The target is a DUF4476 domain-containing protein from Mucilaginibacter.

Target sequence: MKLLIPILLLCATMAQANPPSVKPTAPAISYDKINHPEKAMTGEQAKAILKEMQQQRTDEEKIAVIKAKVNDKDLGITINQLVTFMNQFLTDDSKLAAAKYAFPYVTNYKSFLDLANLFSREEYKDALEDFYKKNK

Starting nanobody (VHH), numbered sequentially along the chain: QLQLVESGGGLVQPGGSLRLSCEASGFPVSDYNMYWYRQAPGKQRELVAFIDTDDDGYYADSVKGRFTISRDNAKNTVYLQMNSLRPEDTAIYYCVTYIEEGDGLRHYWGKGTPVTVSS

Backbone model:
Amino acid sequence: MKLLIPILLLCATMAQANPPSVKPTAPAISYDKINHPEKAMTGEQAKAILKEMQQQRTDEEKIAVIKAKVNDKDLGITINQLVTFMNQFLTDDSKLAAAKYAFPYVTNYKSFLDLANLFSREEYKDALEDFYKKNK
Amino acid sequence: QLQLVESGGGLVQPGGSLRLSCEASGFPVSDYNMYWYRQAPGKQRELVAFIDTDDDGYYADSVKGRFTISRDNAKNTVYLQMNSLRPEDTAIYYCVTYIEEGDGLRHYWGKGTPVTVSS
């Protein structure tokens, strides 16, 4: 009766999520490692994105361009390419939002905190550092 | 040793012009994106313009049509030609580059050159 309730099927229910985890050991998951891409898009591809961003009037529209074009975990961007995109934003809030979005698509993610130099206010540098510590 | 040295800032009346120079040493300016940033008192630092390695210039909306970035590789120098200056252009202007070394990104900043646009 009791064991026939493969209530451990609850774990099987979780297994239907991709990828399956046998059980929620959760606490020490260390946040399933983000598979950062090994390959970045070409300079021509990044330049096309930058030129499209420059045609937009608002930071929100510019972020939408990044989301539409930078979304492939097998073909990402470098930190230097991300710098060129972040420099198109009017506000530090938008720069930070774009950096957070892009993080899983950055090839050289260990250099992520080098983006702090794009912010002039300490609260944004601190927010970038907190994000990196939680998500690396 | 890598250095960036800005010059050409000063006091100018509205509608006037200035040309900023950024002389680089220790690396060729032709190999890297070169940036001009500015920061006014009490404001966030902002991109003004940059020039890529194909010599294409990119500009903040606030300066498009008034400012021109260029590069002279023989002098290892980047220029910012600033025309039709406005009081809102008053800031310290910085020459900047980012150099990828291994899996790190090095940031190089000049000391800045002050520009004041005032009657």

All structures and outcomes described here were computed, and none was measured in an experiment.

The first design combined D52S in the nanobody's CDR2 loop with L105F in CDR3, and its predicted affinity came out behind that of the start. One substitution removed a negative charge, and the other exchanged a branched side chain for an aromatic ring. Neither nanobody could be placed reliably on the target, so no contact explained the loss. The start remained the working design.

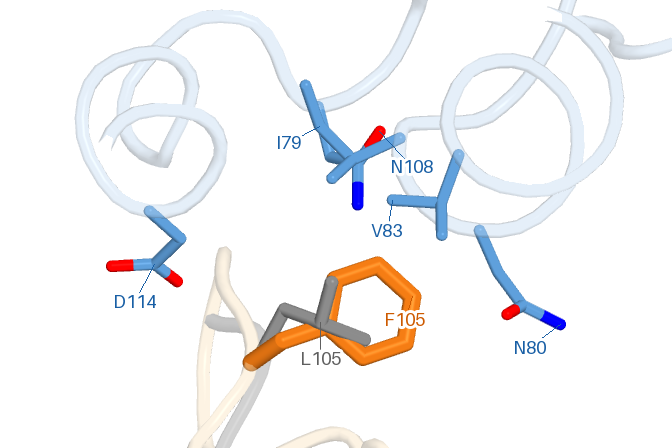
L105F near target I79, N80, V83, N108 and D114, with the old side chain in gray, the new one in orange and target residues in blue. These views use one predicted model apiece and draw its polar contacts as dashes; only those that persist from model to model count as bonds in the text.

Due to L105N alone, the predicted interaction was undermined. Asparagine put a polar amide where CDR3 had carried a hydrophobic group of similar size. The binding geometry stayed uncertain, leaving the cause open, and leucine was retained.

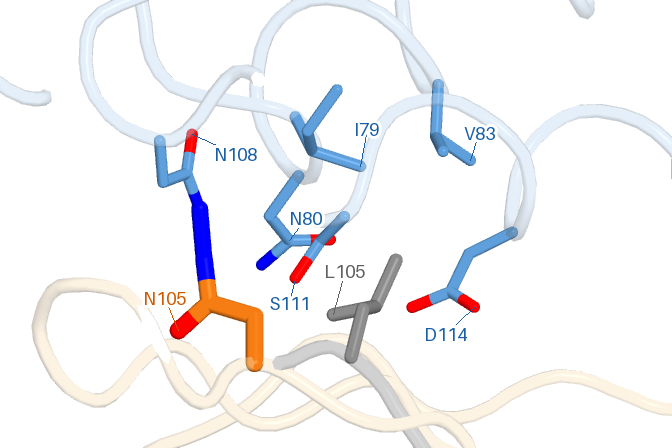
L105N with target I79, N80, V83, N108, S111 and D114.

When H107K was introduced into CDR3, the modelled complex was weaker. A long, flexible, positively charged side chain replaced the histidine ring, but the nanobody still had no dependable position from which to read contacts.

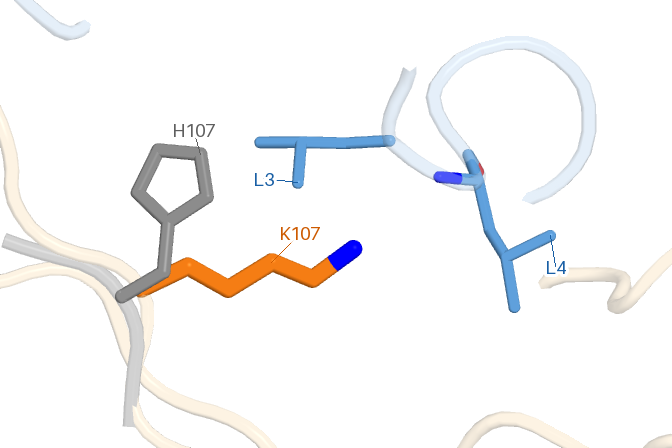
H107K near target L3 and L4, with the old binder overlaid on the new pose.

D54K, in CDR2, was predicted to be affinity-reducing. Reversing a charge can turn attraction into repulsion, although without a trustworthy arrangement of the two chains, that was only a possibility. Aspartate stayed.

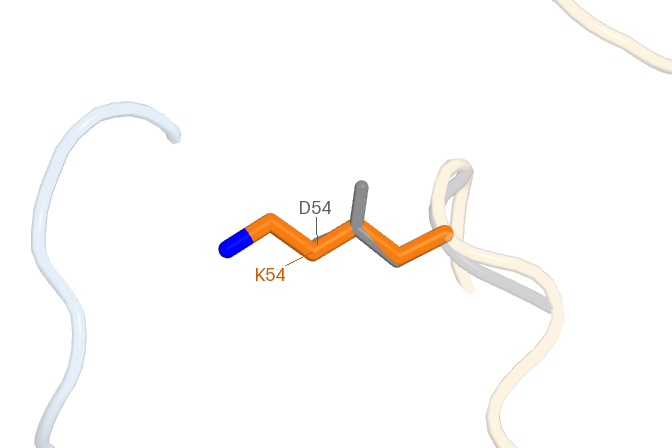
D54K, with the old binder overlaid on the new pose and no target residue close enough to draw.

The computed affinity of the Y98W design fell behind that of the working design. This CDR3 position remained aromatic but gained bulk and lost its hydroxyl. The complex was too uncertain to show which difference mattered.

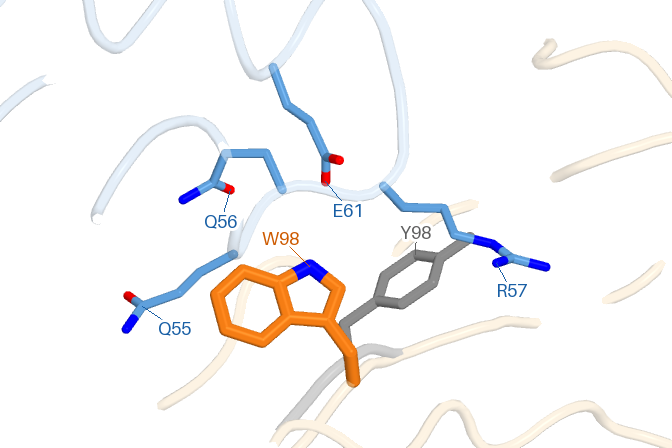
Y98W near target Q55, Q56, R57 and E61, with the old binder overlaid on the new pose.

With Y59T in CDR2, the modelled interaction was undermined. Threonine preserved a hydroxyl while giving up the ring and much of tyrosine's reach. Again, there was no well-defined interface to account for the result.

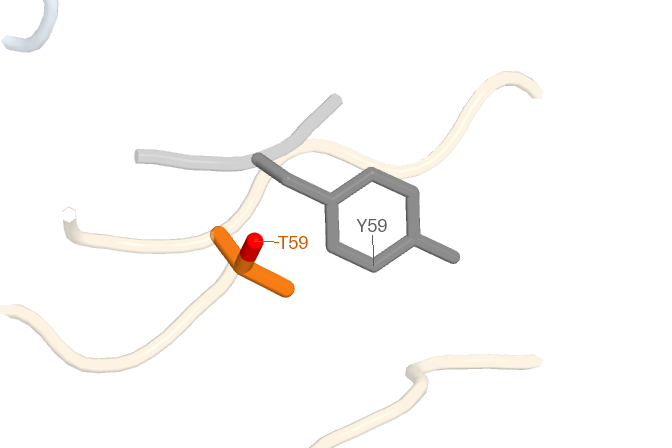
Y59T, with no target residue near enough to show.

When F50W was introduced, the predicted complex was weaker. This enlarged an aromatic side chain in CDR2 without settling where the nanobody sat, so the cause remained unknown and phenylalanine was kept.

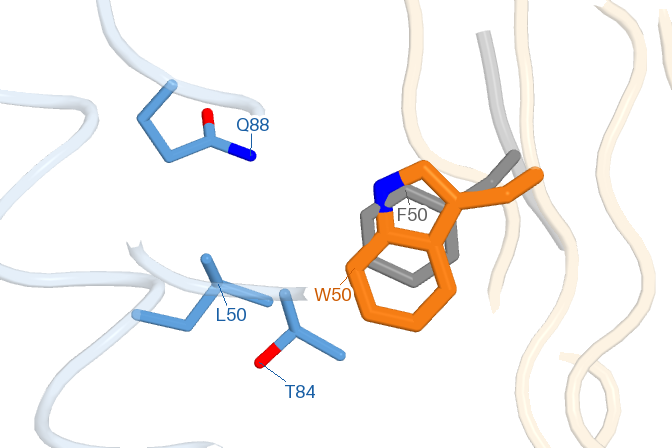
F50W with target L50, T84 and Q88.

The prediction for E100L classed it as affinity-reducing. Leucine removed a charge and the side chain's capacity for hydrogen bonding at this CDR3 position, but no partner on the target could be assigned. The working design was still the starting sequence.

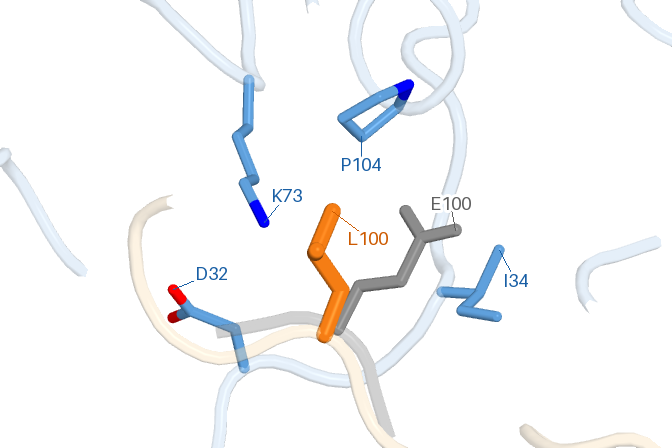
E100L near target D32, I34, K73 and P104, with the old binder overlaid on the new pose.

The predicted affinity of the H107T design came out far ahead of the start's. With histidine at this CDR3 position, the nanobody's placement had been unresolved. With threonine it was well defined, and T107 both hydrogen-bonded to and rested against N117, on a target helix. A short polar side chain plausibly fitted beside that amide where the larger histidine and lysine did not. This became the working design.

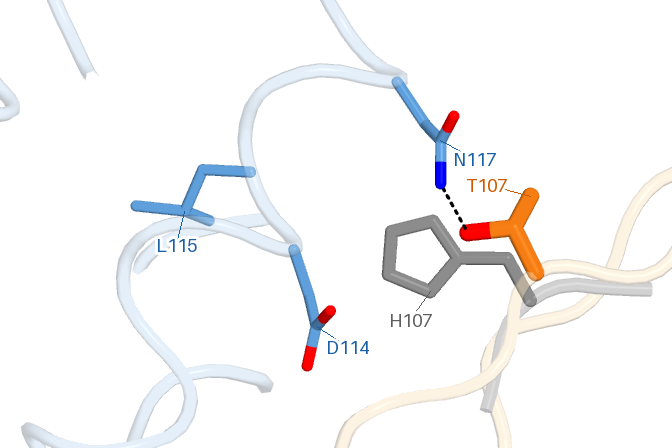
H107T with target D114, L115 and N117.

Due to D52Y in CDR2 and E100L in CDR3, the computed interaction was severely undermined. In the working design, binder D52 formed a salt bridge with target K47, and binder E100 hydrogen-bonded to target N108. Tyrosine lacks the charge for the first contact and leucine the polar atoms for the second, and the variant could no longer be placed reliably. Either substitution could have dominated, and both were dropped.

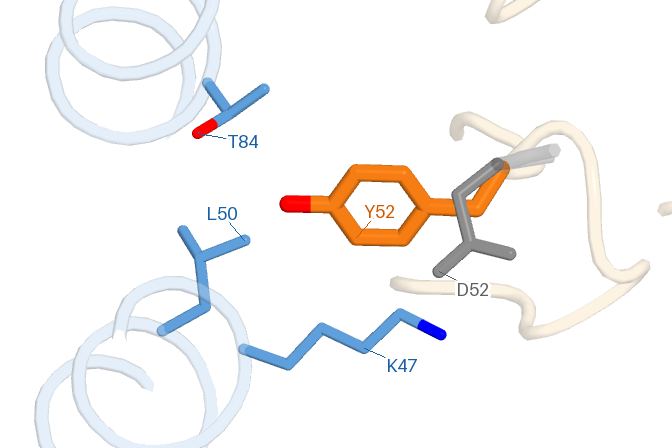
D52Y with target K47, L50 and T84.

When Y58W in CDR2 and T107I in CDR3 were introduced together, the modelled complex was much weaker. Binder Y58 had lain against target L50 and Q54, and tryptophan extended that contact to K47 and K51. Binder I107 still touched target N117 but, lacking a hydroxyl, lost the hydrogen bond. That loss may have outweighed the broader packing, or tryptophan may itself have been unfavorable, since neither was tested alone.

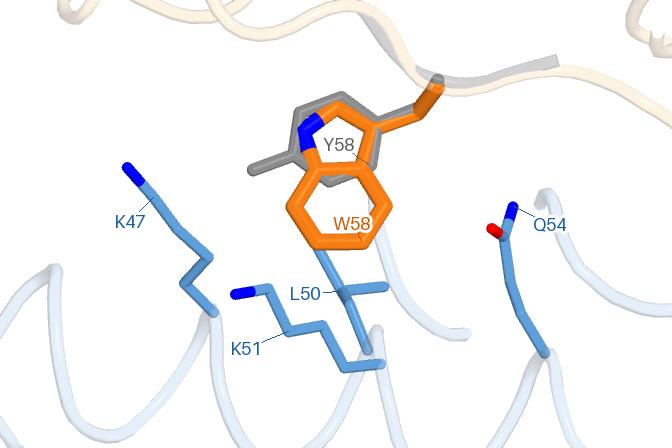
Y58W with target K47, L50, K51 and Q54.

E100D was predicted to be strongly affinity-reducing. Glutamate had reached from CDR3 to hydrogen-bond with N108 in a target loop, whereas with aspartate the whole placement became doubtful. Aspartate has the same charge but is one methylene shorter. Taken with the leucine results, this suggested that the position needed both reach and a polar tip.

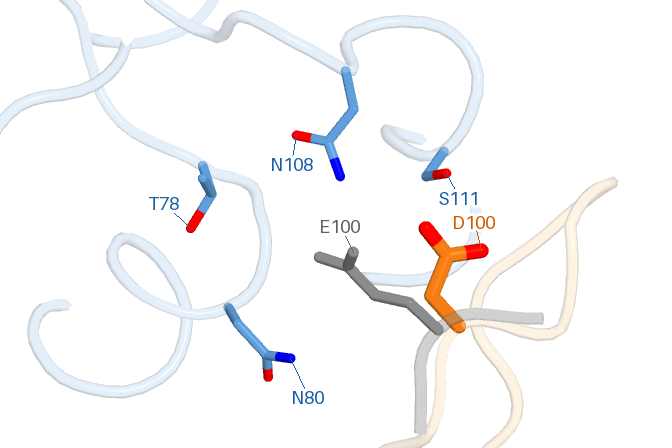
E100D near target T78, N80, N108 and S111, with the variant overlaid on the earlier design's pose.

Set against the working design, the D54E design came out behind in computed affinity. Both acids formed a salt bridge from CDR2 to target K47, so the contacts did not explain the difference. The longer glutamate may have paid more to hold the same interaction in place.

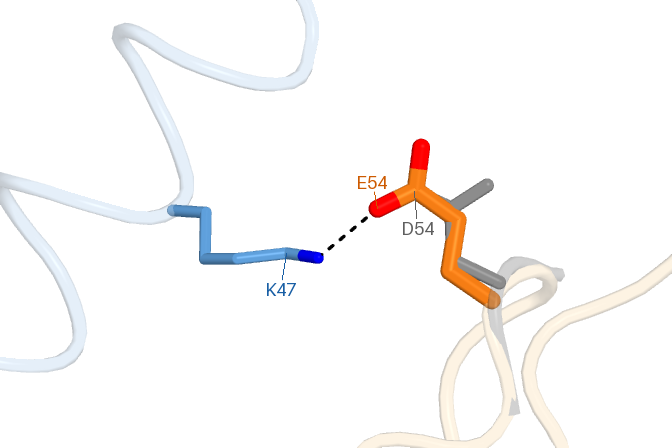
D54E with target K47.

With E101A in CDR3, the predicted interaction was undermined. Neither glutamate nor alanine made a persistent contact with the target. An influence on loop shape or longer-range electrostatics was possible, but the contacts offered no answer.

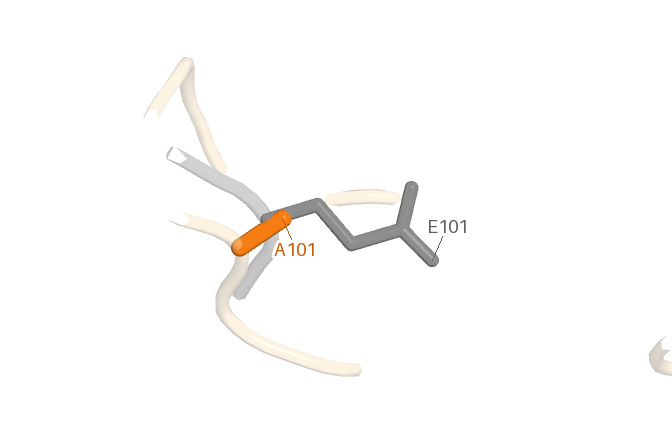
E101A, with no target residue within drawing distance.

When D103A was introduced, the modelled complex was weaker. Binder D103, in CDR3, had made a backbone hydrogen bond to target S111, while alanine held no lasting contact. Alanine has the same backbone atoms, so the aspartate side chain may have helped to position the loop.

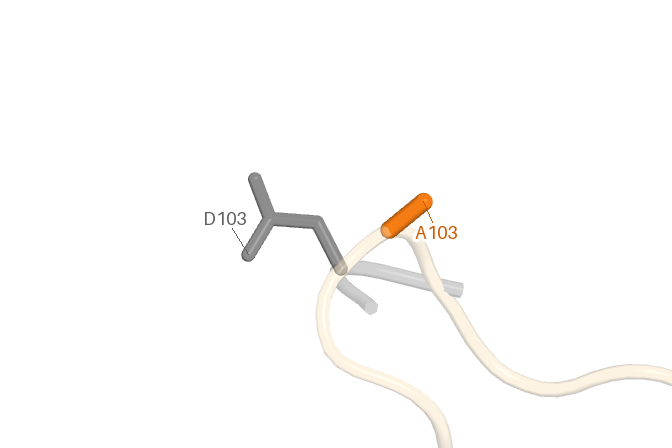
D103A, with no target residue close enough to appear.

The prediction for Y35F, in CDR1, classed it as strongly affinity-reducing. Tyrosine had only grazed target V83, T84 and N87, and phenylalanine still brushed V83 and N87. So small a change in contact did not account for so large a loss. The missing hydroxyl might have supported the nanobody's own binding surface. The working design continued to carry H107T alone.

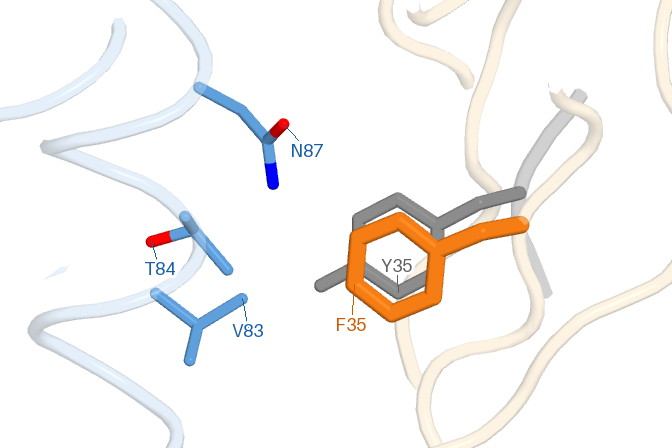
Y35F with target V83, T84 and N87.

The predicted affinity of the design pairing G102D with G104R, both in CDR3, came out far ahead of the working design's. Position 102 had no stable target contact before or after. Binder G104 had only skimmed target S111 and D114, whereas R104 made a backbone hydrogen bond to S111, lay against D114 and formed a salt bridge with it. Nearby, binder E100 gained packing against target N80 and a hydrogen bond to its backbone, and binder D103 settled against target K110. The new charge pair offered a natural explanation, but replacing two glycines may also have steadied the loop, so neither substitution could take sole credit. Both were kept.

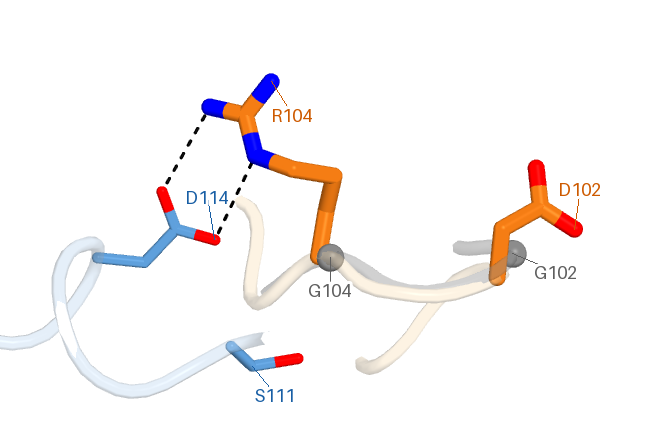
G104R and G102D with target S111 and D114.

The best design overall therefore carried G102D, G104R and T107 in place of H107. It had a confidently modelled interface and was predicted to bind far better than the start.

Final sequence: QLQLVESGGGLVQPGGSLRLSCEASGFPVSDYNMYWYRQAPGKQRELVAFIDTDDDGYYADSVKGRFTISRDNAKNTVYLQMNSLRPEDTAIYYCVTYIEEDDRLRTYWGKGTPVTVSS

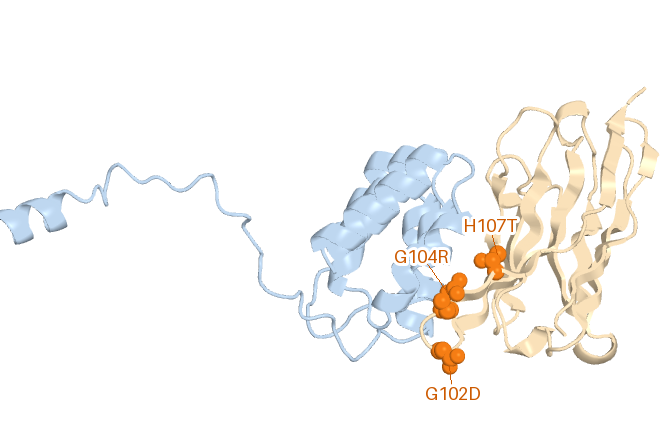
The whole final complex, with the target in pale blue, the binder in pale orange and side chains that differ from the start as orange spheres.

Against this target, the predictions favored a CDR3 fitted to the helical residues from K110 to L118. They preferred a small hydroxyl-bearing residue at binder position 107 for target N117, and arginine at 104 for target D114, tested only alongside binder D102. Position 100 did best with glutamate, long and polar enough to reach target N80 and N108, and position 103 with aspartate, beside target K110 and S111. Binder Y98 supplied packing against target V83 and L118, and binder L105 against target I79 and D114.

In CDR2, the predictions favored an acidic cluster, D52, D54 and D56, around target K47. Next to it, binder F50 covered target L50 and T84, and binder Y58 covered target L50, K51 and Q54. The framework also contributed, though these positions were never varied: binder Y37 and L47 met target N87, and binder R45 hydrogen-bonded to the backbone of target N117.

The predictions argued against removing or reversing the acidic charges tested, putting tryptophan at 50 or 98, placing histidine or lysine at 107, and making 105 polar. They also favored keeping binder Y35, Y59 and E101 despite little or no direct contact. Even conservative substitutions were costly, since one methylene lost at 100 or one hydroxyl lost at 35 sharply lowered the expected affinity.